# Changing a nanobody against a ribonuclease P protein

The target is the protein component of ribonuclease P from Pseudomonadota.

Target sequence: MGDQSPDVDQADHHFRDAYRLRKTDEYSSVFAFKRAIKGRYLIVHFRPNGGDTARLGVVVAKKLARRAVERNRIKRVVREGFRLQRGTLPALDMIVRLHRPLKDATRTSVHEDLSGLLRRLPG

Starting nanobody, numbered sequentially along the chain: QVQLVESGGGLVQAGGSLRLSCAASGITISKYVMAWYRQDPGKQRALVARIFPGGITHYDDSVKGRFTISRDNAKNTVHLQMNSLKPEDTAVYYCNAEDIFEMDEYWGQGTQVTVSS

The predicted pose of the binder on its target:
Amino acid sequence: MGDQSPDVDQADHHFRDAYRLRKTDEYSSVFAFKRAIKGRYLIVHFRPNGGDTARLGVVVAKKLARRAVERNRIKRVVREGFRLQRGTLPALDMIVRLHRPLKDATRTSVHEDLSGLLRRLPG
Amino acid sequence: QVQLVESGGGLVQAGGSLRLSCAASGITISKYVMAWYRQDPGKQRALVARIFPGGITHYDDSVKGRFTISRDNAKNTVHLQMNSLKPEDTAVYYCNAEDIFEMDEYWGQGTQVTVSS
């Protein structure tokens, strides 16, 4: 789990819990559904959840981003993009994962990749 | 050093059963997505069955109701029970282990299953 800016920690904790995939079973359920869309840097795996709101898990493998600070930065960009669009997203459980190194990518490039993927979600 | 060693393949008549086993070393299978794939001559490997760390299973439609994947964490072994075998099930079967968080993937050497008419 990410490490926080001081000012918004308590609001972030409540918001995160409600909209986060947390348990191994929840991640397994999304991966087992076998639906995914692929962007330049990110893949979004997804599954209908039968509820009212989208939920997010984020996966950044160590082999693709070796430094913890780098992995946390990628996760934060993805979580921010999700938060900004959550109210318009379909009721899907989704896992956003990195599928190639971000050697030349900027924060803007990752944000744009995510935004494009979120627009392509069914529903 | 990760090794996956398949066993239990062989020749069987149509309608028969086989039980494949995959003994793992160098990993703890309870943390991995364990799977069986098959490869027909000249084709790419295709998923047959998968069992996730949380116990959820998934099967290809062609084997649903006939095959069962299971995991024995104490023996660090994954099994594929193959019932009501058909000649179309003839293939090399491979054990696969994948860490869904680190995306590491390991393969066994394969075991031949041959189903005769």

Every structure and binding outcome here is a computer prediction, not an experimental measurement.

## G54H and I56L

In the binder's CDR2, G54 grazes the target's D25, while I56 rests on its S28, S29 and A32. Do G54H and I56L make predicted binding tighter, looser or the same?

Looser. The mutant has no reliable pose, and either change could be responsible.

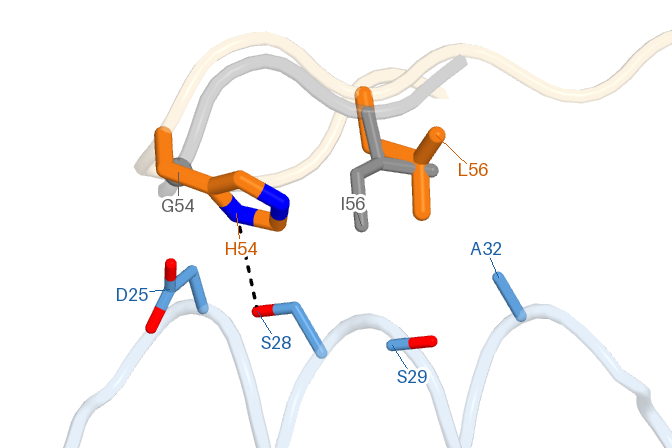
G54H and I56L near target D25, S28, S29 and A32, with old side chains gray, new ones orange and target residues blue. These views use one predicted model apiece and draw its polar contacts as dashes; the text counts only contacts that most of the models share.

## G54D and H58Y

The binder's H58 lies against the target's K34. Say we engineer in H58Y along with G54D: does the model expect a gain, a loss or no real change?

A large loss, with no convincing placement. An aspartate might repel the target's D25, or tyrosine might be too bulky.

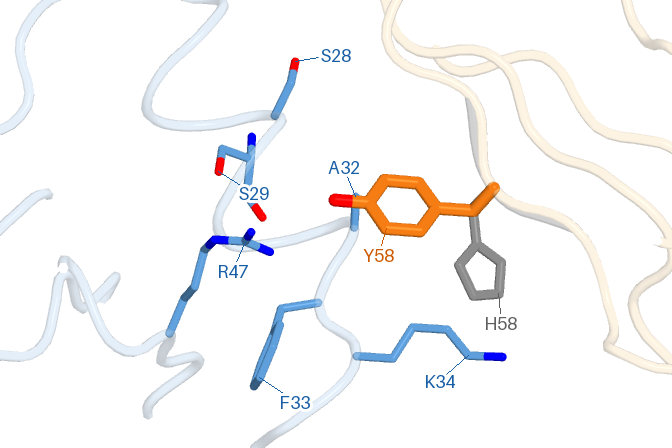
H58Y laid onto the parent's pose, near target A32, F33 and K34.

## E102A

In CDR3, the binder's E102 leans on the target's K62 and hydrogen bonds to its backbone. Could E102A boost predicted binding?

No, it likely reduces it, and the pose becomes uncertain. Alanine may offer too little surface to the lysine.

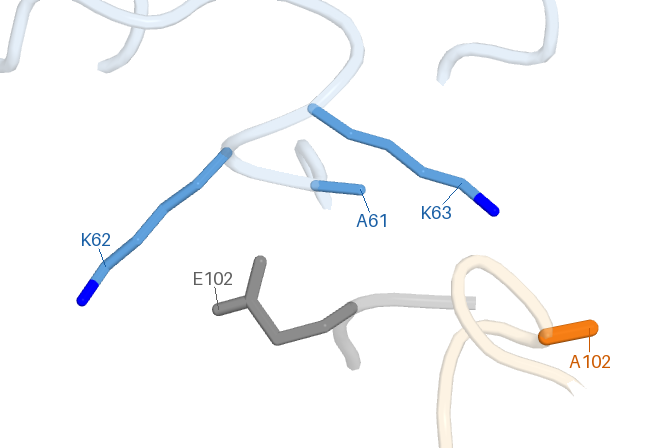
E102A laid onto the parent's pose, beside target A61, K62 and K63.

## F52H and D104S

The binder's F52 covers target residues S28, F31 and A32, and its D104 just reaches the target's K63. Is a mutant with F52H and D104S likely to gain or lose affinity?

It is predicted to lose affinity and cannot be docked with confidence. Losing a nonpolar ring or a negative charge could each matter.

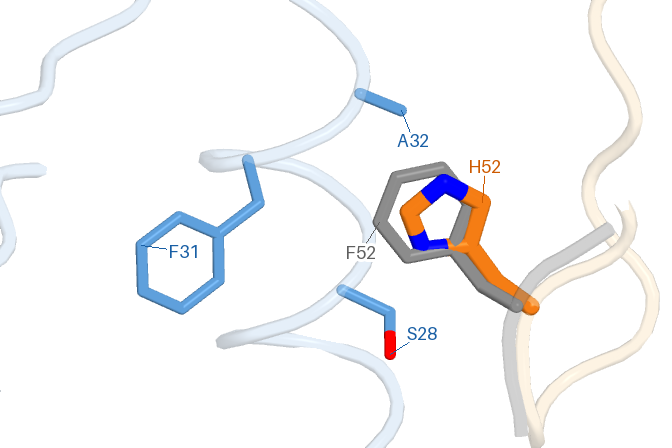
F52H beside target S28, F31 and A32.

## H58N and E102I

H58N replaces the ring against the target's K34, and E102I the acid against its K62. What is the computed verdict: tighter, looser or the same?

Tighter, and this becomes the parent sequence. N58 keeps the K34 contact and hydrogen bonds to the backbone of target A32. I102 lies against K62, and their backbones share a hydrogen bond.

Nearby, the binder's I100 gains contact with target Y27 and S28, and its F101 with target T24. Its M103 loses a hydrogen bond to target K63 and contact with target R97. Either change, or both, may drive the improvement.

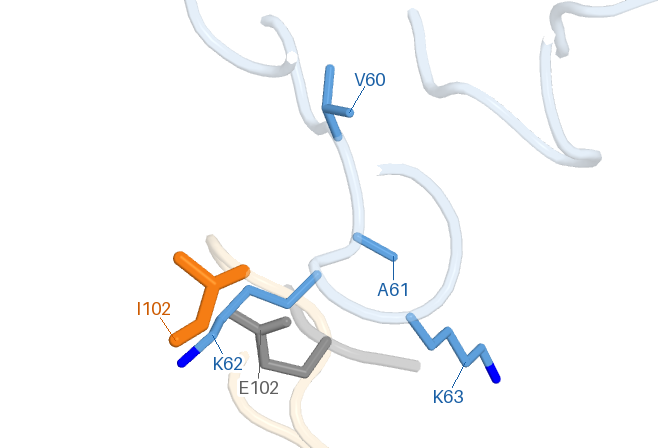
E102I beside target V60, A61, K62 and K63.

## N58Y

Suppose N58Y replaces the asparagine that touches the target's A32 and K34. Is the prediction a gain, a loss or no real change?

A large loss, with no dependable pose. Tyrosine probably cannot fit where the small amide meets the target's backbone.

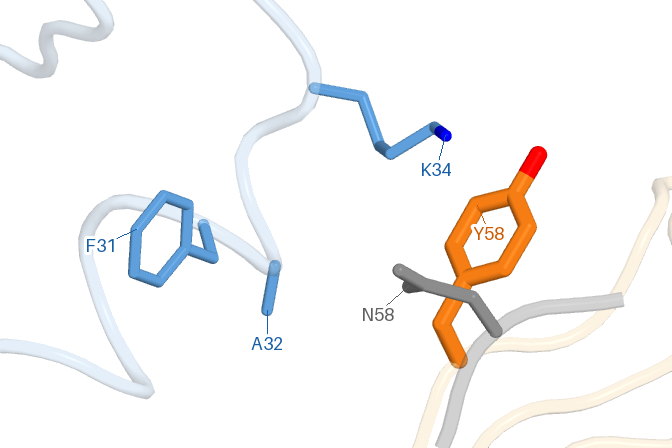
N58Y near target F31, A32 and K34.

## I100M

The binder's I100 sits against the target's Y27, S28 and F31. Could I100M strengthen binding in the model?

Yes, it likely does, and it joins the parent sequence. M100 touches the same residues, so the contacts alone do not explain the gain. A flexible, unbranched chain may settle better against the aromatic rings.

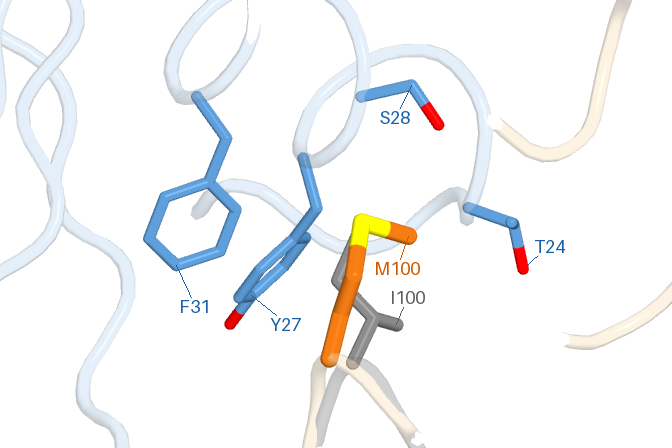
I100M among target T24, Y27, S28 and F31.

## F52W

F52W enlarges the ring over the target's S28, F31 and A32. Should we expect affinity to rise or fall?

It is predicted to fall. W52 keeps those partners, but the binder's N58 loses its hydrogen bond to A32. The larger ring may nudge CDR2 out of position.

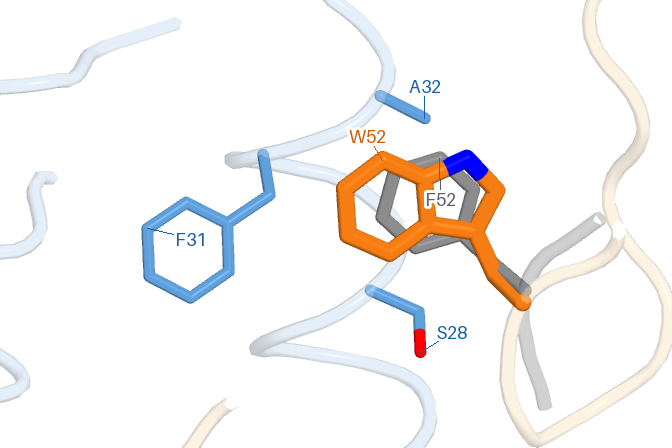
F52W against target S28, F31 and A32.

## P53L and N58S

The binder's P53 touches target T24 and hydrogen bonds through its backbone to target S28. P53L comes with N58S, which shortens the side chain at the target's A32 and K34. Is modelled binding tighter, looser or the same?

Much looser, with no trustworthy pose. Proline may brace the loop, or serine may fall short of A32.

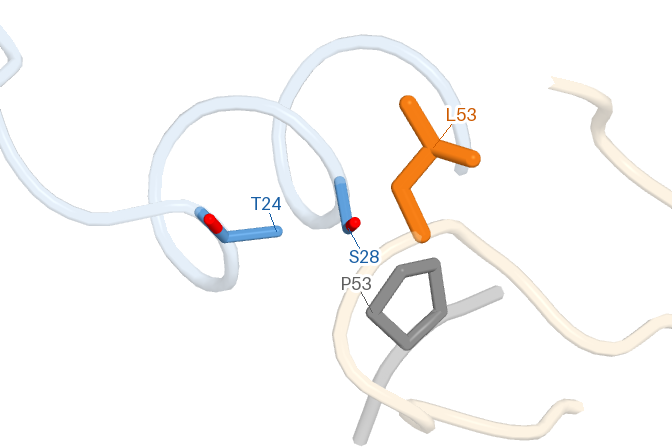
P53L near target T24 and S28.

## N58H

Say N58H restores the original histidine beside the target's A32 and K34. Does predicted binding gain, lose or hold?

It loses heavily. H58 still hydrogen bonds to A32 and touches both residues, but the binder's I56 slips off target S28. The ring may disturb neighboring packing, which suggests that asparagine contributed to the earlier gain.

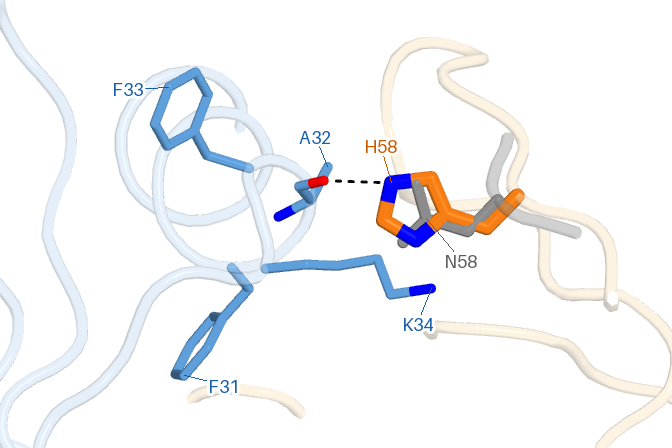
N58H beside target F31, A32, F33 and K34.

## F52M

F52M swaps the ring on the target's S28, F31 and A32 for a flexible chain. Could that boost computed binding?

No, it likely reduces it sharply, and no clear pose emerges. Given the tryptophan result, this patch seems to need both the flatness and the size of phenylalanine.

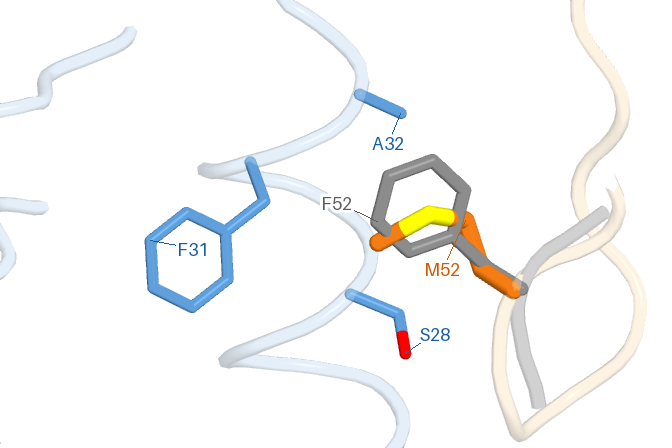
F52M near target S28, F31 and A32.

## G54Y

G54Y adds a large side chain where glycine only brushes the target's D25. Is affinity likely to go up or down?

Far down, the model predicts, even though Y54 now presses on D25. The turn may depend on backbone angles that glycine adopts easily, which would also fit the histidine and aspartate mutants.

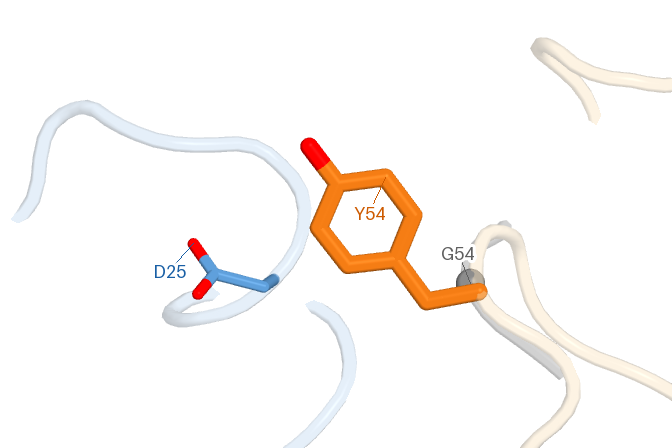
G54Y beside target D25.

## Y59D and I102Y

The binder's Y59 skims the target's K34, and its I102 lies along the target's K62. With Y59D and I102Y, is predicted binding tighter, looser or the same?

About the same, so the parent sequence stays. D59 remains peripheral, and Y102 keeps both the packing and the backbone bond with K62. Both changes may be tolerated, or their effects may cancel.

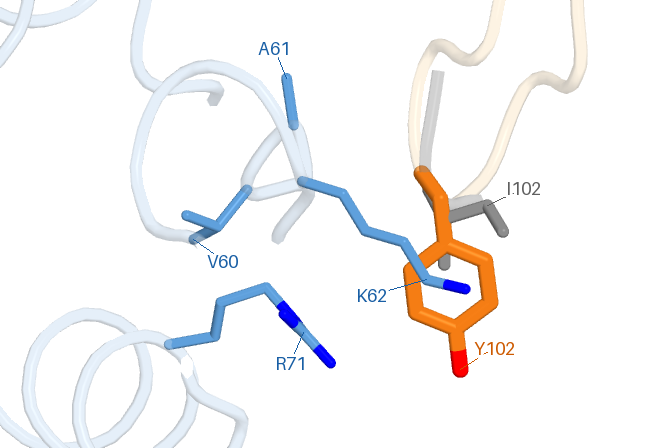
I102Y near target V60, A61, K62 and R71.

## I102V and D104E

The binder's I102 holds the target's K62, which its D104 now only grazes. Say we introduce I102V and D104E: a predicted gain, a loss or no real change?

A large gain, and both enter the parent sequence. V102 preserves the packing and backbone bond, while E104 forms a salt bridge with K62. Glutamate's extra reach is a plausible reason, though valine's share cannot be separated out.

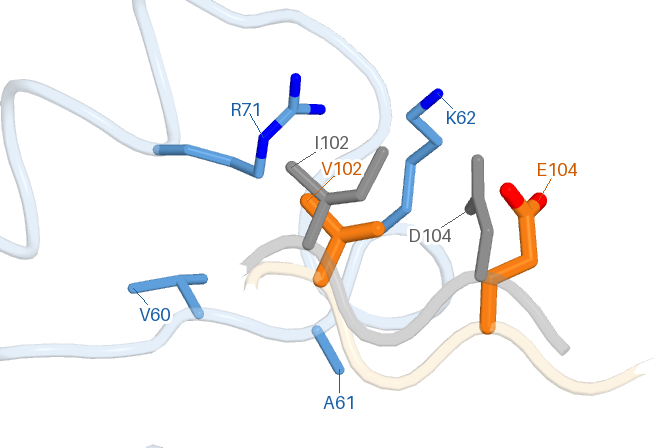
I102V and D104E near target V60, A61, K62 and R71.

## V102W

V102W puts the largest side chain where valine meets the target's K62. Could it improve modelled binding?

No, it likely weakens it greatly, leaving the pose unresolved. Tyrosine seemed tolerable here in a different background, but tryptophan's double ring may be too broad.

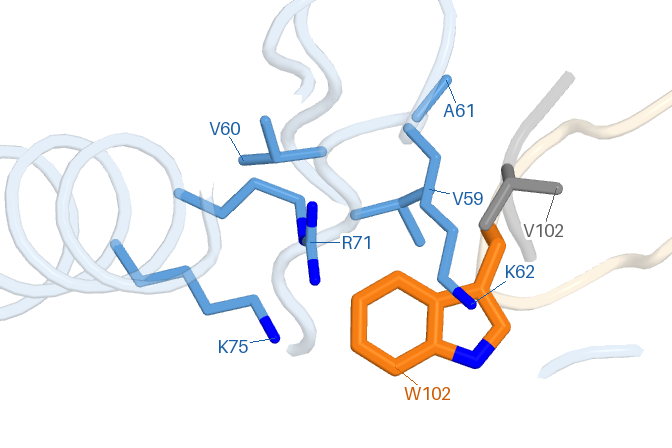
V102W among target V59, V60, A61, K62, R71 and K75.

## R50W and N58F

The binder's R50 and N58 hydrogen bond to the backbone of target F31 and A32, respectively, and N58 also touches target K34. Is a mutant with R50W and N58F likely to gain or lose affinity?

It is predicted to lose a great deal, with no credible pose. Both changes put bulky rings in place of polar groups that bond to the backbone, so either could be responsible.

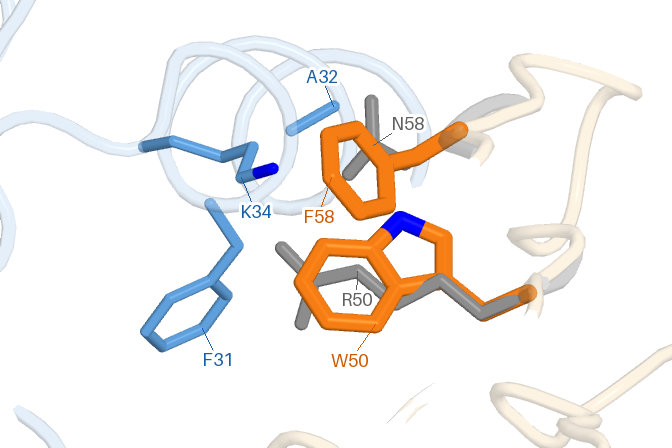
R50W and N58F laid onto the parent's pose, near target F31, A32 and K34.

## What this target wants

The best design carries H58N, I100M, E102V and D104E. It has a confidently modelled interface and is predicted to bind far better than the starting nanobody.

Final sequence: QVQLVESGGGLVQAGGSLRLSCAASGITISKYVMAWYRQDPGKQRALVARIFPGGITNYDDSVKGRFTISRDNAKNTVHLQMNSLKPEDTAVYYCNAEDMFVMEEYWGQGTQVTVSS

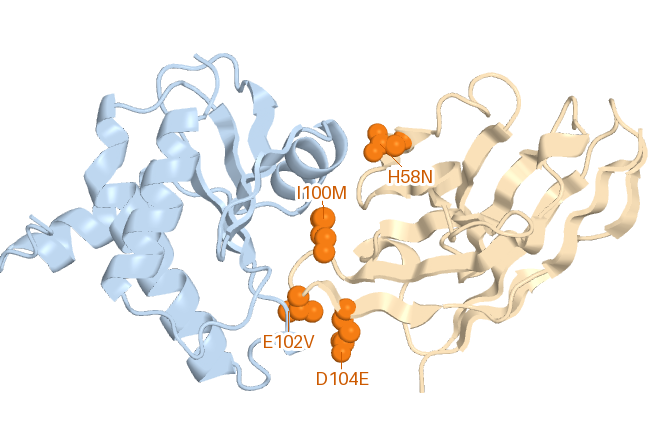
The final complex, with the target pale blue, the binder pale orange and the side chains that differ from the start as orange spheres.

On the target's helical face, from T24 to A32, the predictions favor closely fitted nonpolar side chains: the binder's F52, P53, I56, M100 and F101. Phenylalanine beats both tryptophan and methionine at 52, while methionine beats isoleucine at 100. Alongside them, the binder's R50 and compact N58 supply hydrogen bonds to the target's backbone.

Around the target's K62, the predictions favor valine at binder position 102 paired with glutamate at 104, combining packing, a backbone bond and a salt bridge. Between them, the binder's M103 rests on the target's F31, V59, A61 and R97.

The predictions argue against replacing the binder's G54, putting rings at 58, or using alanine or tryptophan at 102. On this target, extra bulk generally fares worse than a close fit.